Student: The target is a DNA-deoxyinosine glycosylase from an unclassified Catenibacterium. The site of interest combines helices, a short stretch of strand and loop residues, and the binder is a nanobody.

Target sequence: MIEHPLEPIIDEQCEVLILGSFPSVKSRKISFYYGHPQNRFWKIIGTITQTDYETIEDKKKMLLEHHIAIWDIIHSCTITGSSDASIKDVVPNDIKTLIQGTNIKRIYCNGGTSLKLYKKYQEKETGIKAILLPSSSPANARYRLSDLVDIWKKKLTL

Starting nanobody: QVQLQESGGGLVQPGGSLRLSCAASGDISDFAIMGWYRQSPGKQRELVATIFIDDSTDHVYSVKGRFTISRENAKNAWYLQMNSLKPEDTGVYYCHAEDFEGADSWGQGTQVTVSS

Co-folded model of the target and the binder:
């Protein structure tokens, strides 16, 4: 049983929430979101917003200045490595409570596993249907960075 | 392993239309993302259009307004309606699907030839 080690990045001005399933081994090791060097999340957001993201502080600033919150669906689970297929014994985070007091009206799921978990544990509680984003993970090799940027930009409508 | 089979390719004059079909051997509700790629002679395979499980769609700029992706769960199939075809649309068209764990399935491809 592994617990989610990261605090959400959020403030009351956030309008959009982007959710993953559970942080990867590498993200847990460095104690920050999307920490795998080949994960394209930060490059995608930086390109869409035309904002620097060199440091952890830059990344947090980039998100909050553009009213973007991030977290993950799972609070604790049993998982082998970073394999989404191995996830079981899920205790979900409380997304409904997280978004209270914010301007969040749109929720996005980074990848298919995240969407499946959101529908199972969160959709009824929040009353918000989430929008699927093709995964920023390096495992999603069929999408070039430019493809992801185009799709994410259209879907996020920042 | 789900198998994908394309159909509907062929030879067409510029300005013509074709409808490609992708039939899946399994339930397409198990896919998070379904799509079409193409490979023109001498080029890399490139994305053309995507339909997501929530029925939202995306089309690359060069085909927007001319091509439309759609799906039919009851037939375990998705489609690419191609209108106003141009010679640069010539290539081998592949259907593609991604399940919720990120595993890919690909068809064998169908030839589309647009000749003047």
């Amino acid at each position: 049983m592994i617990e989610h080690p990261l605090e959400p990045i959020i403030d009351e001005q956030c309008e959009v929430l982007i959710l993953g399933s559970f942080p990867s081994v590498k993200s847990r090791k460095i104690s920050f979101y999307y920490g795998h060097p080949q994960n394209r999340f930060w490059k995608i957001i930086g390109t869409i917003t035309q904002t620097d993201y060199e440091t952890i502080e830059d990344k947090k600033k980039m998100l909050l200045e553009h009213h973007i919150a991030i977290w993950d669906i799972i609070h604790s689970c049993t998982i082998t490595g970073s394999s989404d297929a191995s996830i079981k014994d899920v205790v979900p985070n409380d997304i409904k409570t997280l978004i209270q007091g914010t301007n969040i009206k749109r929720i996005y799921c980074n990848g298919g596993t995240s969407l499946k978990l959101y529908k199972k544990y969160q959709e009824k509680e929040t009353g918000i249907k989430a929008i699927l984003l093709p995964s920023s993970s390096p495992a999603n090799a069929r999408y070039r960075l430019s493809d992801l940027v185009d799709i994410w930009k259209k879907k996020l409508t920042l | 392993q789900v198998q994908l089979q394309e159909s509907g390719g062929g030879l067409v004059q510029p300005g013509g239309s074709l409808r490609l079909s992708c039939a899946a051997s399994g339930d397409i509700s198990d896919f998070a993302i379904m799509g079409w790629y193409r490979q023109s002679p001498g080029k890399q395979r490139e994305l053309v259009a995507t339909i997501f499980i929530d029925d939202s769609t995306d089309h690359v700029y060069s085909v927007k307004g001319r091509f439309t992706i759609s799906r039919e769960n009851a037939k375990n199939a998705w489609y690419l309606q191609m209108n106003s075809l141009k010679p640069e649309d010539t290539g081998v068209y592949y259907c593609h699907a991604e399940d919720f764990e990120g595993a890919d399935s690909w068809g064998q491809g169908t030839q589309v030839t647009v000749s003047s």

Residues are numbered sequentially along each chain, not by an antibody scheme. How should I read the results?

Tutor: Every structure and every effect on binding here comes from computation, not measurement. Each mutant is made from the best design so far, the template, and compared with it.

Student: What happens with D54S, S56I and T57N in the nanobody's CDR2?

Tutor: The starting design has no reliable placement on the target, so the old residues have no contacts to describe. The mutant is a poorer predicted binder. Its placement is also uncertain, which leaves the loss unexplained.

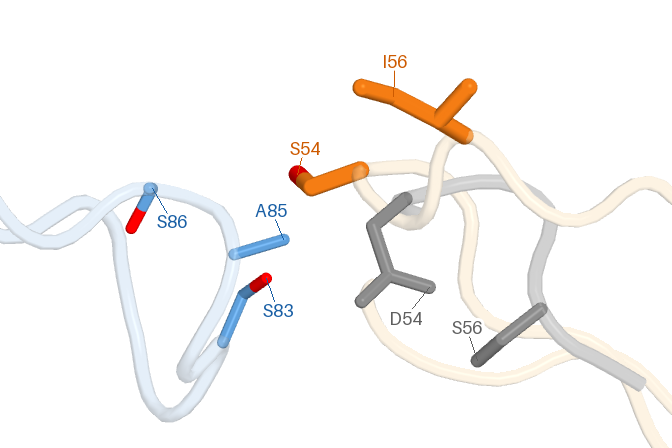
Binder swaps D54S and S56I are shown near target S83, A85 and S86, with the old binder laid onto the new pose, old side chains gray, new ones orange and target residues blue. The close-ups each come from a single predicted structure, whose polar contacts are dashed; the discussion ignores those that don't recur across predictions.

Student: What about F31L in CDR1, with E101D and D104E in CDR3?

Tutor: Again the old residues have no assignable partners. This mutant is predicted to bind worse. No trustworthy pose emerges, and the three swaps can't be judged separately.

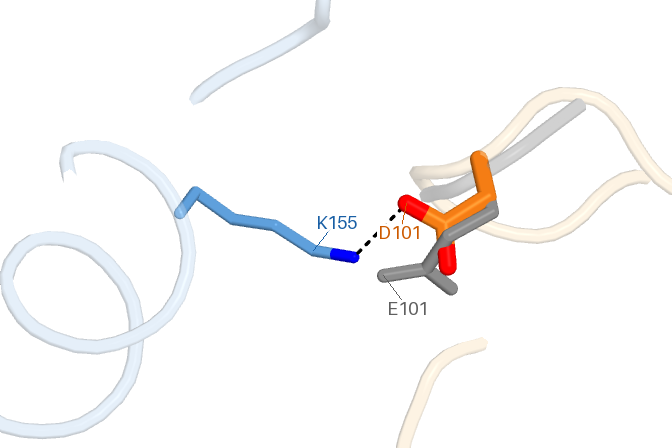
Binder swap E101D is shown with target K155, the old binder laid onto the new pose.

Student: And E98Y, F100D and D104W, all in CDR3?

Tutor: Made on the same unplaced template, they are predicted to weaken binding. The nanobody still finds no definite position, so there are no contacts to say why.

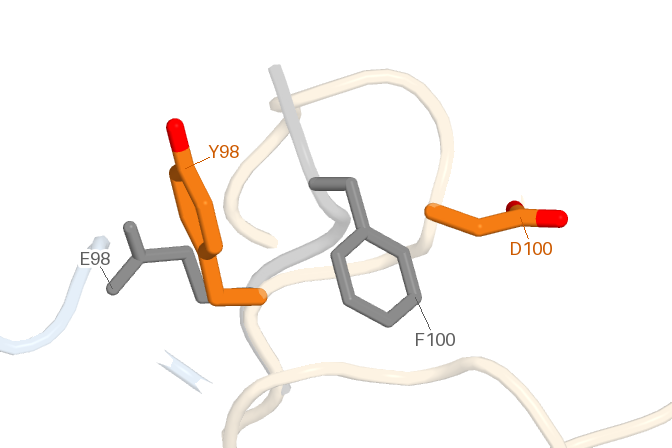
Binder swaps F100D and E98Y are shown with the old binder laid onto the new pose and no target residue close enough to draw.

Student: What do I33D, D58Y and E101D do, one in each CDR?

Tutor: None of the old residues has a known contact. The mutant is a far better predicted binder and becomes the template, now with a defined pose. Binder D33 forms a salt bridge with target R142 and a hydrogen bond to Y143. Binder Y58 lies against target D147, D150 and I151, hydrogen-bonding to both aspartates, while binder D101 pairs with target K116.

Plausibly, an aspartate at 58 would be repelled by that acidic helix, whereas tyrosine offers a hydrogen-bond donor and a ring to cover the isoleucine. At 33, an acid suits arginine better than a hydrocarbon would. But the credit belongs to the set, and E101D also appears in an earlier losing mutant.

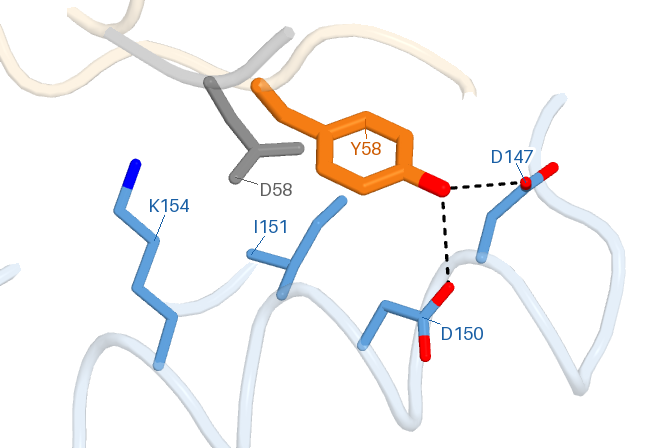
Binder swap D58Y is shown with target D147, D150, I151 and K154.

Student: What about H96W, at the base of CDR3?

Tutor: The histidine rests against target R142 and hydrogen-bonds to it. The swap is predicted to strengthen binding, and it is carried forward. Tryptophan keeps the packing without that hydrogen bond. Binder Y37 now bonds to the backbone of R142 instead of its side chain, and binder D33 loses its salt bridge. A broad aromatic ring is a good partner for arginine's flat, charged end, which may outweigh those losses.

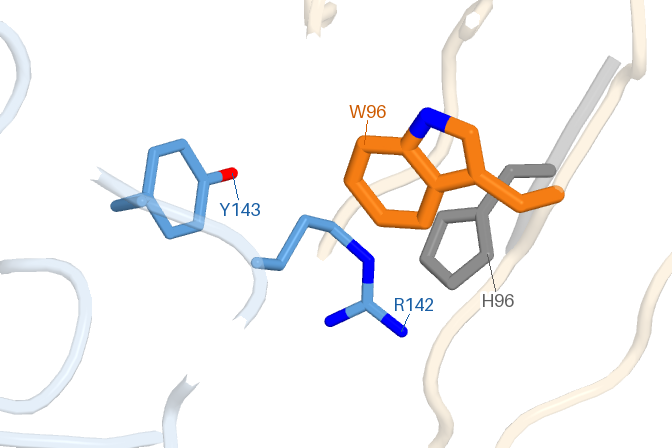
Binder swap H96W is shown with target R142 and Y143.

Student: How does A32D in CDR1 fare?

Tutor: The alanine only grazes target G112 and L132. With aspartate, the nanobody is predicted to bind far worse. D32 presses against G112, and although some contacts appear elsewhere, binder Y58 lets go of target D147 and binder Y37 stops packing against target R142. A larger, charged group with no countercharge probably nudges the whole interface out of its fit.

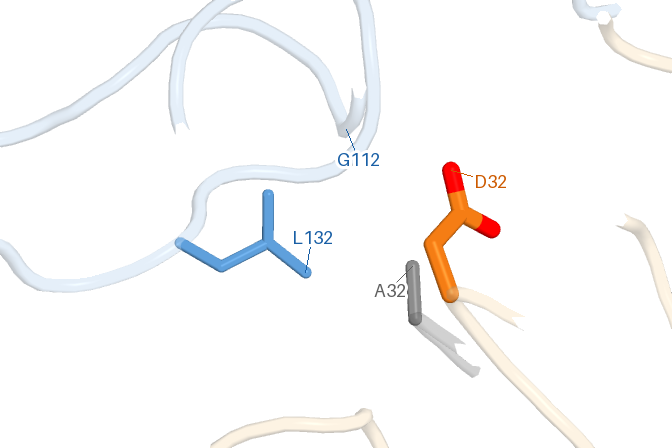
Binder swap A32D is shown with target G112 and L132.

Student: What if D54F, F100Y and D104H come together?

Tutor: In the template, binder D54 and D104 form salt bridges with target K155 and R142, respectively. Binder F100 lies against target G112 and K116, with its backbone hydrogen-bonded to T113. The mutant is a far poorer predicted binder and can no longer be placed reliably. Removing the acids from those charge pairs is a likely cause, though the added hydroxyl at 100 could contribute.

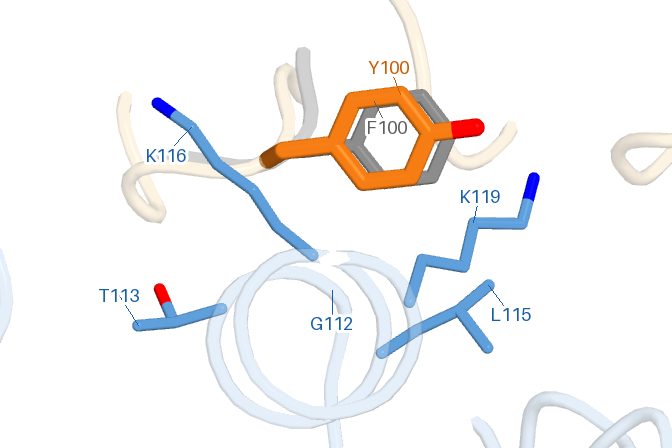
Binder swap F100Y is shown with target G112, T113, L115, K116 and K119.

Student: And A103R in CDR3?

Tutor: The alanine has no lasting contact with the target. Predicted binding is essentially unchanged, and the template stays as it is. Arginine finds no steady partner either, which suggests that this side chain lies outside the interface.

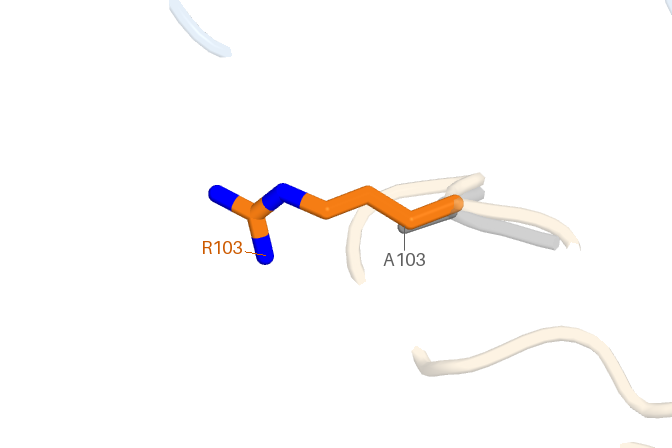
Binder swap A103R is shown with no target residue near enough to draw.

Student: What about G102I, next door?

Tutor: The glycine also makes no consistent target contact. This swap is predicted to weaken binding. Isoleucine doesn't engage the target itself, but its neighbours shift. Binder F100 loses its backbone-to-backbone hydrogen bond with target T113, and binder D101 trades its salt bridge with target K116 for a hydrogen bond to T113. Binder D33 regains its bridge to target R142, evidently without making up the difference. Glycine allows backbone angles that branched residues resist, so it may shape the loop for its neighbours.

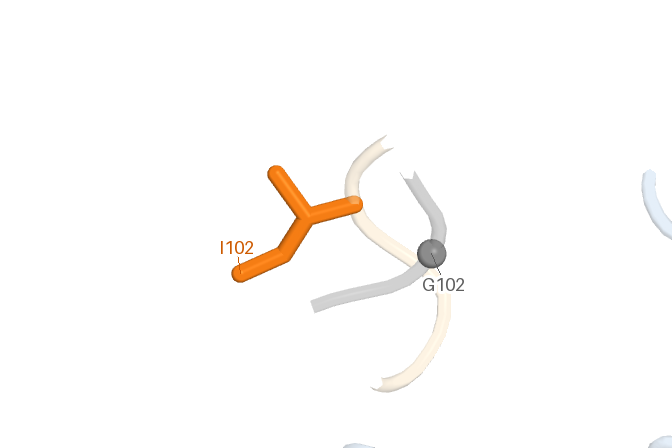
Binder swap G102I is shown with no target residue within drawing distance.

Student: What does A32Q do?

Tutor: It replaces the alanine that brushes target G112 and L132. The mutant is predicted to bind far worse, and no dependable pose remains. Glutamine is neutral, so charge alone can't explain both this result and A32D. Lack of room is the simpler inference.

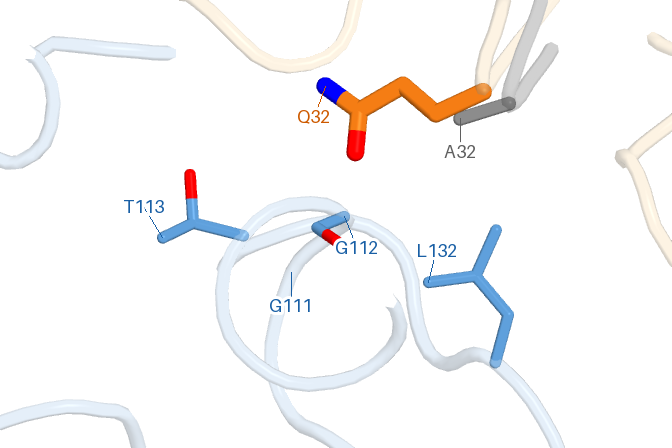
Binder swap A32Q is shown with target G111, G112, T113 and L132.

Student: How about Y58L in CDR2?

Tutor: In this template, the tyrosine hydrogen-bonds to target D147 and lies across D147, D150 and I151. The leucine mutant is a far poorer predicted binder. L58 touches target Y143 and D147 but leaves D150 and I151, and binder F52 shifts from target K155 to Y143. Leucine is shorter and has no hydroxyl, so hydrophobic bulk alone seems insufficient for this partly acidic helix.

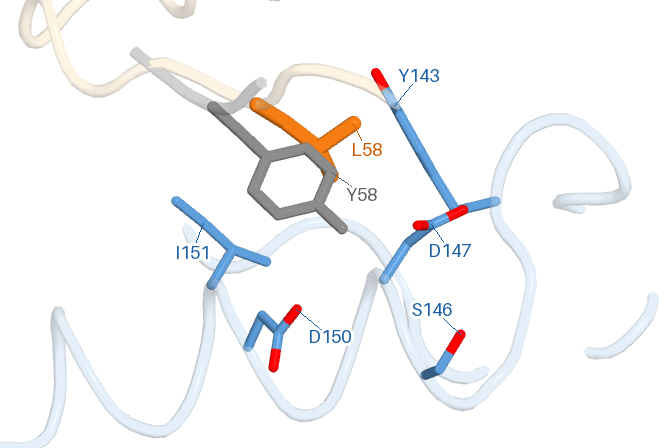
Binder swap Y58L is shown with target Y143, S146, D147, D150 and I151.

Student: What happens with F52Y, D54V and D104P?

Tutor: Binder F52 nestles against target P134, I151 and K155, while binder D54 and D104 pair with K155 and R142. Together the swaps are predicted to weaken binding greatly, and the placement becomes uncertain. Neither valine nor proline can keep a salt bridge, and proline may distort CDR3, but this mutant can't apportion the blame.

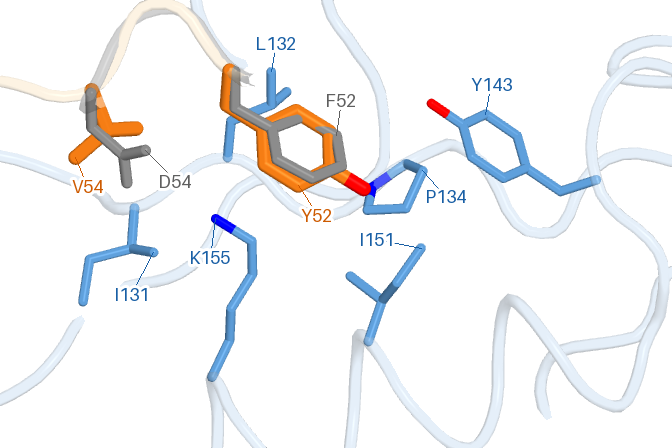
Binder swaps F52Y and D54V are shown with target I131, L132, P134, Y143, I151 and K155, the mutant laid onto the template's pose.

Student: And F52Y alone?

Tutor: That adds just a hydroxyl to the ring lying against target P134, I151 and K155. The mutant is predicted to bind far worse, again with no reliable pose. Proline, isoleucine and the stem of lysine make a largely nonpolar patch, which may have neither space nor a partner for the hydroxyl. This swap could account for the previous loss by itself, so that mutant says little about the two acids.

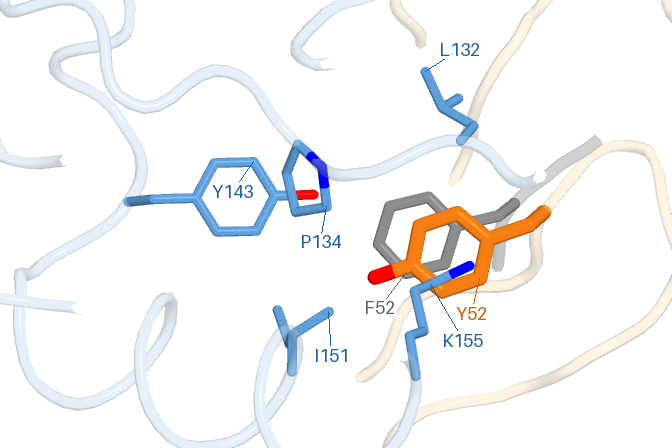
Binder swap F52Y is shown with target L132, P134, Y143, I151 and K155.

Student: What about E98A in CDR3?

Tutor: The glutamate forms a salt bridge with target R142. The alanine mutant is a better predicted binder and becomes the template. A98 only skims R142, but binder D33 recovers its salt bridge to it. With binder D33, W96 and D104 already around that arginine, glutamate may be one acid too many in a crowded spot. A salt bridge isn't necessarily a net gain when other residues compete for the same partner.

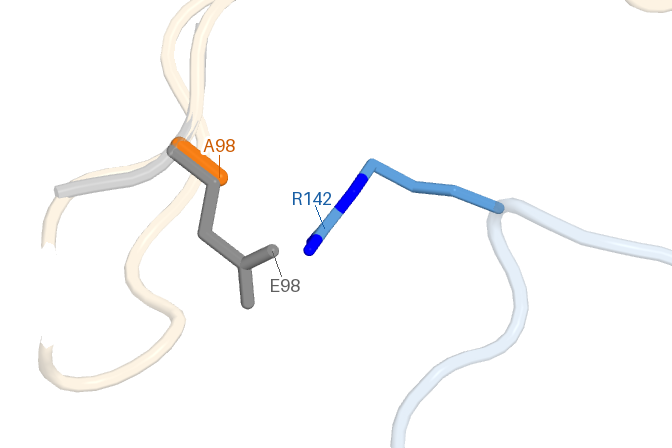
Binder swap E98A is shown with target R142.

Student: How do T50I, Y58N and D101N fare?

Tutor: Binder T50 hydrogen-bonds to target Y143. Binder Y58 covers target D147, D150 and I151, bonding to both acids, and binder D101 pairs with target K116. The mutant is predicted to bind far worse.

I50 touches Y143 without the hydrogen bond. N58 bonds to target D150 and K154 and still touches I151, but leaves D147. N101 meets target A85 instead of pairing with K116. Despite some new contacts elsewhere, the bridge from binder D33 to target R142 goes too, as does the packing of binder L47 against Y143. Losing a hydroxyl, a ring and a charge could each matter, and none is isolated here.

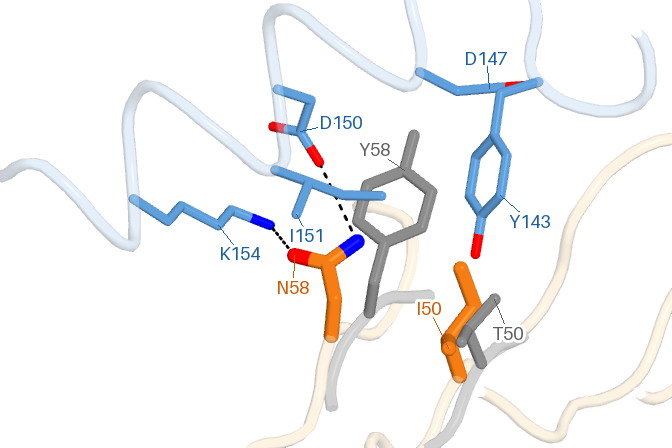
Binder swaps Y58N and T50I are shown with target Y143, D147, D150, I151 and K154.

Student: What about A32M, I53A and A98V?

Tutor: All three old residues make only light contact: binder A32 with target L132, I53 with target L115 and L132, and A98 with target R142. The mutant is a far poorer predicted binder. M32 and V98 press more fully against L132 and R142, while A53 has no steady partner. Binder D33 loses its salt bridge, T50 its hydrogen bond to target Y143, and F100 its backbone-to-backbone bond with target T113. Extra bulk may push these polar pairs apart, which would fit the other swaps at 32, though any of the three could contribute.

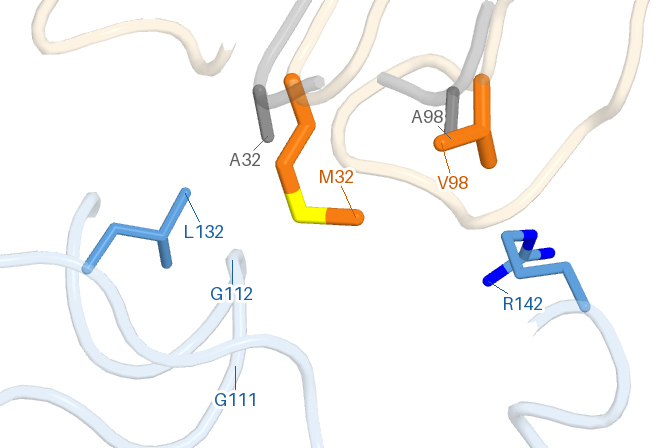
Binder swaps A32M and A98V are shown with target G111, G112, L132 and R142.

Student: Which design comes out best overall?

Tutor: The one carrying I33D, D58Y, H96W, E98A and E101D. It is a far better predicted binder than the start, with a confidently modelled interface.

Its sequence is: QVQLQESGGGLVQPGGSLRLSCAASGDISDFADMGWYRQSPGKQRELVATIFIDDSTYHVYSVKGRFTISRENAKNAWYLQMNSLKPEDTGVYYCWAADFDGADSWGQGTQVTVSS

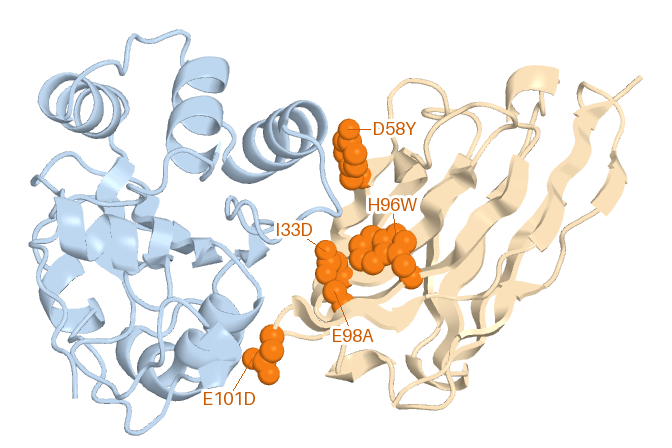
The whole final complex is shown with the target pale blue, the binder pale orange and side chains that differ from the start as orange spheres.

Student: So what does this target want from a binder?

Tutor: The predictions favor surrounding target R142 with aromatic rings and acids: binder Y37 and W96 for packing, D33 and D104 for salt bridges. Beside it, target Y143 hydrogen-bonds with binder D33 and T50 and rests against framework L47.

In CDR2, they favor tyrosine at 58 for target D147, D150 and I151, and phenylalanine at 52 for the nonpolar patch around target P134. Binder D54 and S56 supply an acid and a hydroxyl for target K155. In CDR3, F100 lays its ring against target G112, L115 and K116 and bonds through its backbone to T113, while D101 supplies an acid for K116. Single swaps support the choices at 52, 58 and 96, whereas the others rest on modelled contacts and combined swaps.

The predictions also favor keeping some binder positions small, with alanine at 32 and 98 and glycine at 102. They argue against bulk at 32, a hydroxyl on the ring at 52, giving up the tyrosine at 58, and crowding R142 with another acid at 98.